Designing a minibinder against a Parcubacteria protein

A tryptophan sits on one of the target's strands, offering its broad indole ring to a binder. The same site includes a phenylalanine and a tyrosine in a helical stretch, along with several charged side chains. The target is a pyridoxamine 5'-phosphate oxidase N-terminal domain-containing protein from the Parcubacteria group. Every structure and outcome we discuss is a computed prediction, untested by experiment.

Here is the target sequence: MNPKILAFLEKERVCVLSGIIPKGGSHSSTVHYSHGVNPLRFFFQTWDESMKVEALQKGTDKRASVVVGFSEQDNLTLQMRGALRVVSSPEELEAVYKIHFKKHPFAEKYKNEHTVVIEFTPTWWRYTDFNTTPETIIDME

And here is our starting design, a helical minibinder of 66 residues: HRREEDRALLDQLERLARMTSAEIRAIDRRELARLFRRARESGSEEIIELALFVAGYYDLDFIFDQ

Co-folded model of the target and the binder:
């Protein structure tokens, strides 16, 4: 993956996560994220009764989108479309929490028996750097 | 004063982060919106980060639209 995009993901701390709600339509929330590479994936710590988890459990539609970089501070944005799942394997969860709490140490003390991790896997993404003229665009391979 | 107000905000946000399902569903949305406004206005990175975490963890972002 392009080193500029990896540096951007390491620097940013929150993203907008949008998913499909059971009644139809979308719901967006600002969440702290962490990520893995090879393949690129995104991890979110959430409550087991949150709308995000409830929608995944009740709905058949796992489609989601994620945007990193939604302010005018750095003029960089990563737009993504993909799918969500709940991470359930204990070994997988242990590995993800290691990554997530390295990035967000404060969040570890709020982990409890009602905490779940949801994983976003992009199937399409576009990185745009507006600091050049014309803007620099890097697409998913 | 400032330390006391910040401590009270942190305490309130930490209570939210540990609530049961029944407790979180019973919260007056207007009171919650006022709490999050106070958090934003505090200027404290710690308080703002915890507020963002709580809002995302429970899906409370939509309450700011009320």
């Amino acid at each position: 993956m392009n080193p500029k995009i990896l540096a951007f993901l390491e620097k940013e701390r929150v993203c907008v996560l949008s998913g499909i709600i059971p009644k139809g339509g979308s719901h967006s929330s600002t969440v702290h994220y962490s990520h893995g590479v090879n393949p690129l994936r995104f991890f979110f710590q959430t409550w087991d009764e949150s709308m995000k988890v409830e929608a995944l459990q009740k709905g058949t539609d796992k489609r989601a989108s994620v945007v990193v970089g939604f302010s005018e501070q750095d003029n960089l944005t990563l737009q993504m479309r993909g799918a969500l799942r709940v991470v359930s394997s204990p070994e997988e969860l242990e590995a993800v929490y290691k990554i997530h709490f390295k990035k967000h140490p404060f969040a570890e003390k709020y982990k409890n028996e009602h905490t779940v991790v949801i994983e976003f896997t992009p199937t399409w993404w576009r990185y745009t750097d507006f600091n050049t003229t014309p803007e620099t665009i890097i697409d998913m391979e | 004063h400032r330390r006391e107000e910040d401590r009270a905000l942190l305490d309130q946000l930490e209570r939210l982060a540990r609530m049961t399902s029944a407790e979180i569903r019973a919260i007056d949305r207007r009171e919650l919106a006022r709490l999050f406004r106070r958090a934003r206005e505090s200027g404290s990175e710690e308080i703002i980060e915890l507020a963002l975490f709580v809002a995302g963890y429970y899906d409370l972002d939509f309450i700011f639209d009320q």

Each trial makes substitutions in the running best, which at first is this starting design.

We begin with L52Y and D59M. Should the binder carry both, its predicted affinity falls steeply. Binder L52 only grazes target T30 and H32, but D59, in a loop, is busy: it hydrogen-bonds to target H27 and the backbone of M51 and K52, and forms a salt bridge with K52. Methionine cannot replace that carboxylate chemistry, and the variant has no reliable placement on the target. The bulky tyrosine may also contribute.

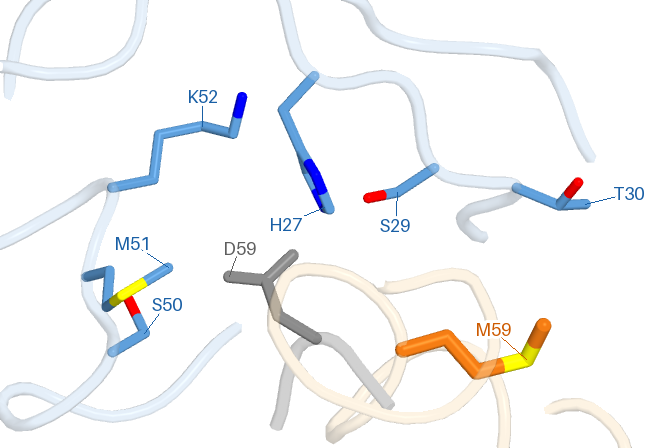
Binder substitution D59M, with the old side chain in gray, the new one in orange, and target residues including H27, M51 and K52 in blue. Each close-up shows one of several predicted models, with close polar atoms joined by dashes; the text goes by what most predictions agree on, which may be fewer bonds.

The computed affinity of the R25L, D59S variant, set against the running best, comes out far behind. Leucine cannot keep binder R25's salt bridge to target E49, serine lacks the aspartate's charge, and again no convincing complex emerges. Suspicion falls on the loss of D59, though neither trial changes it alone.

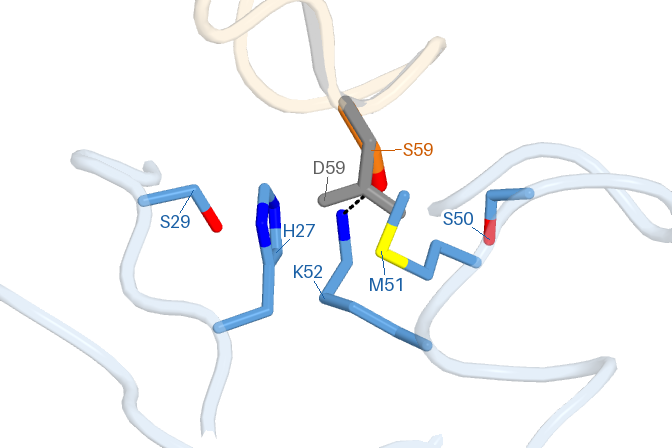
Binder substitution D59S, with target H27, S29, S50, M51 and K52.

The R18V, S21L variant is predicted to be a weaker binder than the running best. Binder R18 lies against target Y110, while S21 touches the target tryptophan, W47, and hydrogen-bonds to target E49. With hydrophobic side chains at both positions, the binding mode becomes uncertain, and we cannot divide the blame. We keep the starting design.

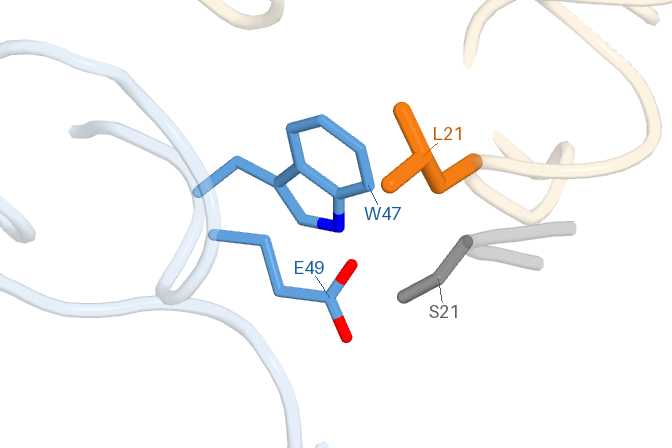
Binder substitution S21L, with target W47 and E49.

Should the binder carry S21G and Y58F, its modelled affinity rises. Glycine gives up the hydrogen bond to target E49 and only brushes W47, while phenylalanine rests on W47 as the tyrosine did. Perhaps trimming polar groups suits the indole's surroundings, but the contacts show no clear gain; binder R18 even ends up near the like charge of target K109. We carry both substitutions forward.

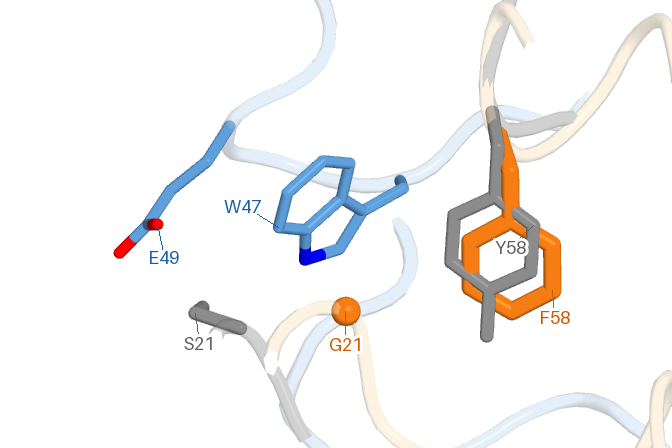
Binder substitutions S21G and Y58F, with target W47 and E49.

Now take A8R with E49D. This variant's predicted affinity comes out about even with the running best. Binder position 8 makes no lasting contact either way. The binder's own E49, in its fourth helix, forms a salt bridge with target R13 and leans on F106. The shorter aspartate keeps the bridge and trades F106 for packing and a hydrogen bond with target H32. Either acid seems to serve, and neither substitution is kept.

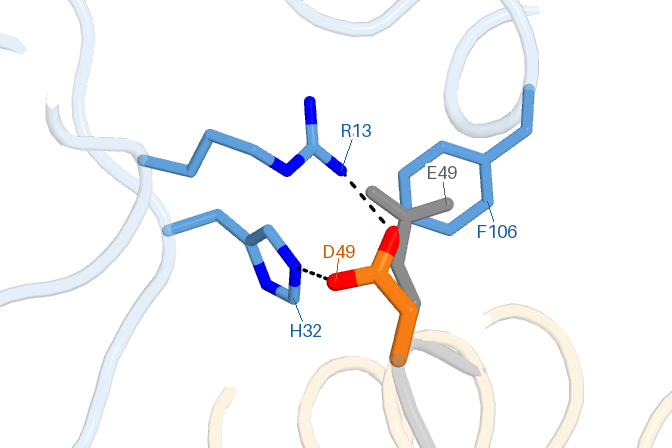
Binder substitution E49D, with target R13, H32 and F106.

The G21S, F62G variant is expected to bind far more weakly than the running best. It cannot be placed on the target with confidence. Binder G21 only skims target W47, and serine there was compatible with the starting complex, so F62G is the likelier cause. It removes a ring that covers target H27 and M51, and puts a flexible glycine in the binder's fifth helix.

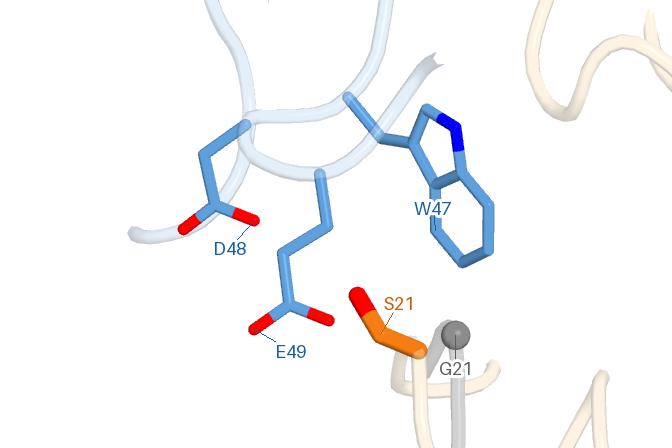
Binder substitution G21S, with target W47, D48 and E49.

Give the binder E49S and F53L, and its predicted affinity drops sharply. Binder F53 nestles among target Q45, F106, A107 and Y110, where a flat ring plausibly fits better than a branched leucine. Serine, meanwhile, removes the charge that pairs with target R13. No dependable complex is found, and either loss could matter.

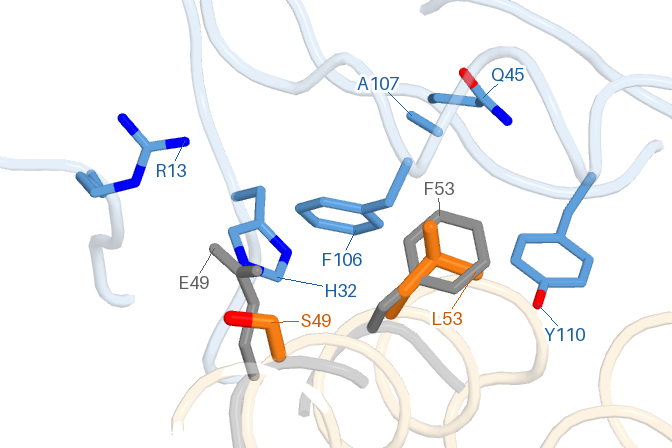
Binder substitutions F53L and E49S, with target residues including R13, Q45, F106 and Y110.

The modelled affinity of the I24L, L52I variant comes out ahead of the running best. Binder position 24 has no persistent target contact before or after. At 52, a glancing touch on target V14, T30 and H32 becomes real packing against T30 and H32, perhaps because isoleucine branches closer to the backbone. Elsewhere, binder I63 settles onto target W47 as R25 leaves it, and D59 loses its hydrogen bond to target H27. We cannot credit either substitution alone, and both go forward.

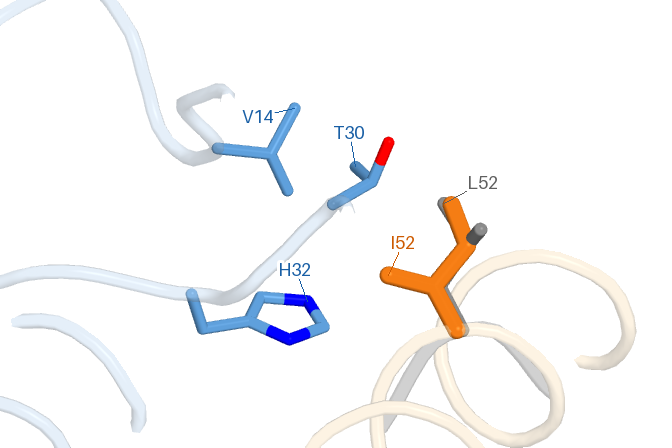
Binder substitution L52I, with target V14, T30 and H32.

The L24S, Y57Q variant is computed to be a much weaker binder than the running best. Binder Y57 lies along target Q45, T46 and W47, makes backbone hydrogen bonds with that strand, and hydrogen-bonds to T115. Glutamine holds on only to W47. Although S24 now touches W47 too, binder F53 slips off target A107, and D59 loosens its hold on target K52. The tyrosine probably helps seat this whole stretch, though the serine may share the blame.

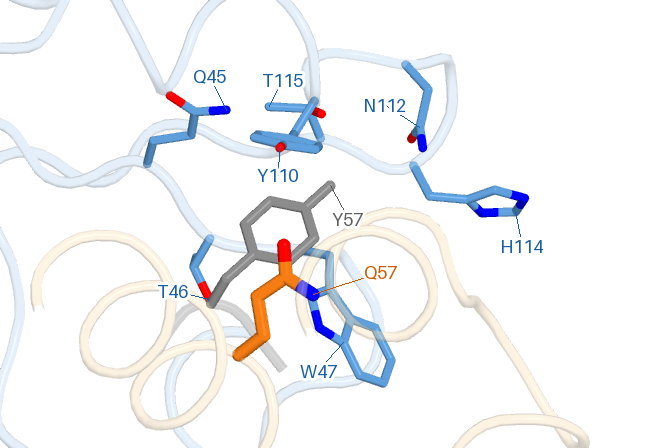
Binder substitution Y57Q, with target residues including Q45, T46, W47 and T115.

Should the binder carry D61E alone, its predicted affinity holds steady. The aspartate has no regular partner on the target, and the longer glutamate reaches target H27. That extra touch apparently adds little, so D61 stays.

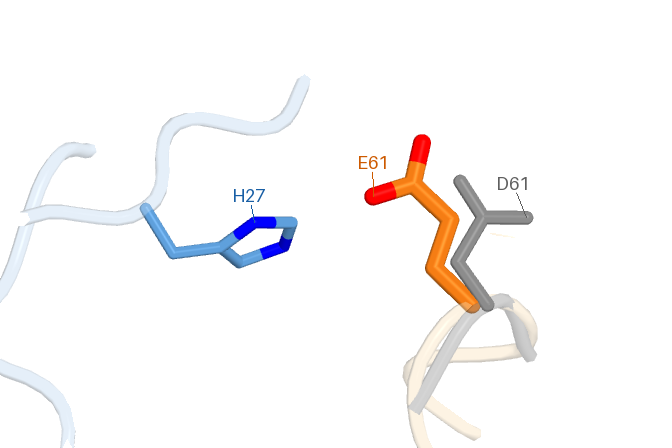
Binder substitution D61E, with target H27.

Set against the running best, the computed affinity of the I63L variant comes out about level. Both side chains rest on target W47, which seems indifferent to their branching here. We keep the isoleucine.

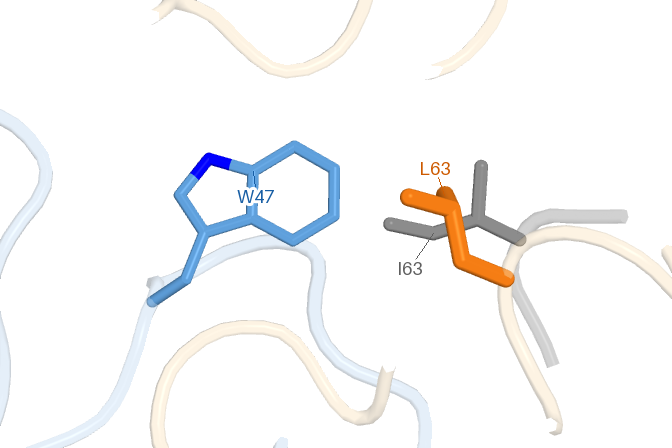
Binder substitution I63L, with target W47.

The variant with E49S by itself is predicted to bind more weakly than the running best. The binder's glutamate lies against target F106; serine gives that up and hydrogen-bonds to target H32, while binder D59 regains its bond to H27. Recall that aspartate also left F106 for H32, at no apparent cost. The likely difference is negative charge near target R13, although that salt bridge is not evident in this running best. The glutamate stays.

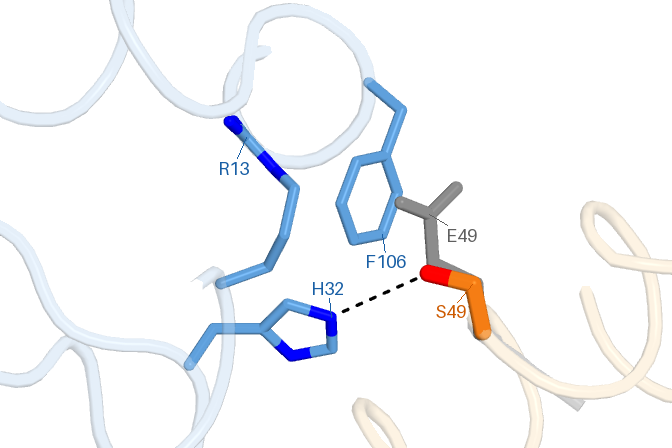
Binder substitution E49S, with target R13, H32 and F106.

With L10F and R25H, the binder's expected affinity stays about where it is. Binder L10 has no stable contact, and phenylalanine merely grazes target Y110. Histidine exchanges the salt bridge to target E49 for contact with W47. Binder I63 leaves W47, and binder E14 gains packing on Y110. These changes may simply cancel, and we adopt neither substitution.

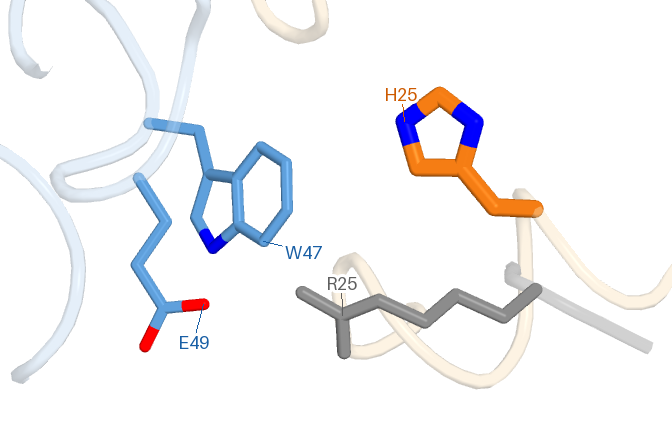
Binder substitution R25H, with target W47 and E49.

The predicted affinity of the F53G variant comes out far behind the running best. Here we can assign the loss to one substitution. The ring filled the space among target Q45, F106, A107 and Y110, whereas glycine scarcely reaches H32 and Y110. Its neighbours suffer too: binder E49 loses target F106, and I52 loses target T30 and H32. An empty pocket and a less stable helix are both plausible reasons.

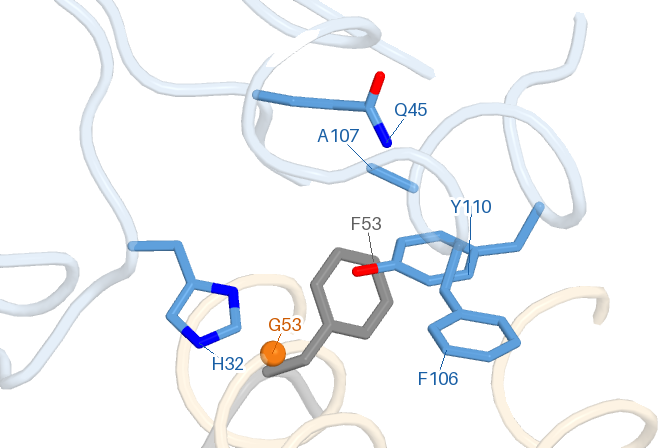
Binder substitution F53G, with target H32, Q45, F106, A107 and Y110.

The A17P, I63A variant is modelled as a far weaker binder than the running best. Proline still touches target Y110, as alanine did, while the shortened side chain at 63 loses target W47. Binder F62 also comes away from target H27 and M51, and I52 from T30. Proline may distort the first helix, or alanine may leave the fifth poorly supported; this pair cannot tell us which.

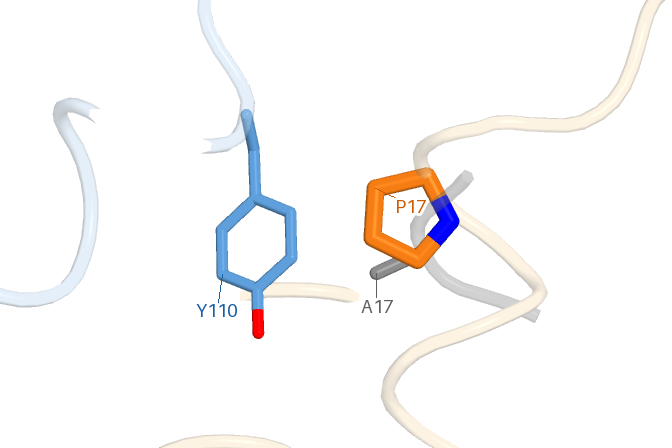
Binder substitution A17P, with target Y110.

Should the binder carry E14D, its predicted affinity rises. The glutamate forms a salt bridge with target K109. Aspartate, one methylene shorter, instead sits against target Y110 and hydrogen-bonds to it. Binder D59 also recovers its bond to target H27, while I52 loses T30. A short side chain held against the tyrosine may be worth more than a bridge between two flexible ones. We keep this substitution.

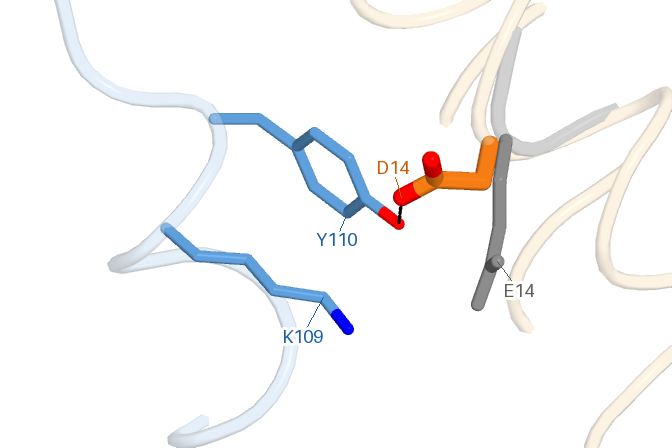
Binder substitution E14D, with target K109 and Y110.

That gives us the best design overall, which carries E14D, S21G, I24L, L52I and Y58F. Its interface is confidently modelled, and it is predicted to bind far better than the starting design.

Here is its sequence: HRREEDRALLDQLDRLARMTGAELRAIDRRELARLFRRARESGSEEIIELAIFVAGYFDLDFIFDQ

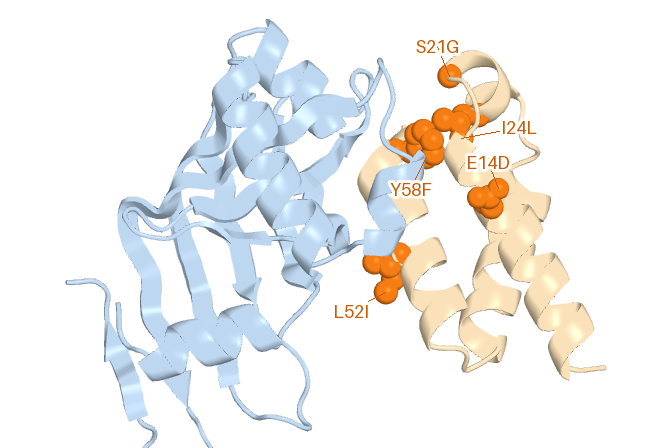
The whole final complex, with the target in pale blue, the binder in pale orange, and side chains that differ from the start as orange spheres.

So what does this target want? The predictions favor an interface built on the binder's fourth helix and the loop after it. They favor a phenylalanine at 53 against target F106 and Y110, a tyrosine at 57 along the strand bearing W47, an acid at 49 near target R13, and an aspartate at 59 to meet target K52 and the backbone beside it. A ring at 62, over target H27 and M51, appears useful too. The evidence is direct for 49 and 53, and comes from paired substitutions for the others.

Around that core, the predictions favor modest adjustments to the binder: aspartate at 14 against target Y110, glycine at 21 together with phenylalanine at 58 beside W47, and leucine at 24 together with isoleucine at 52. Conservative swaps at 61 and 63 make little predicted difference. What the predictions discourage is stripping away the central rings, neutralizing the acids at 49 and 59, and introducing proline at 17 while shrinking the side chain at 63.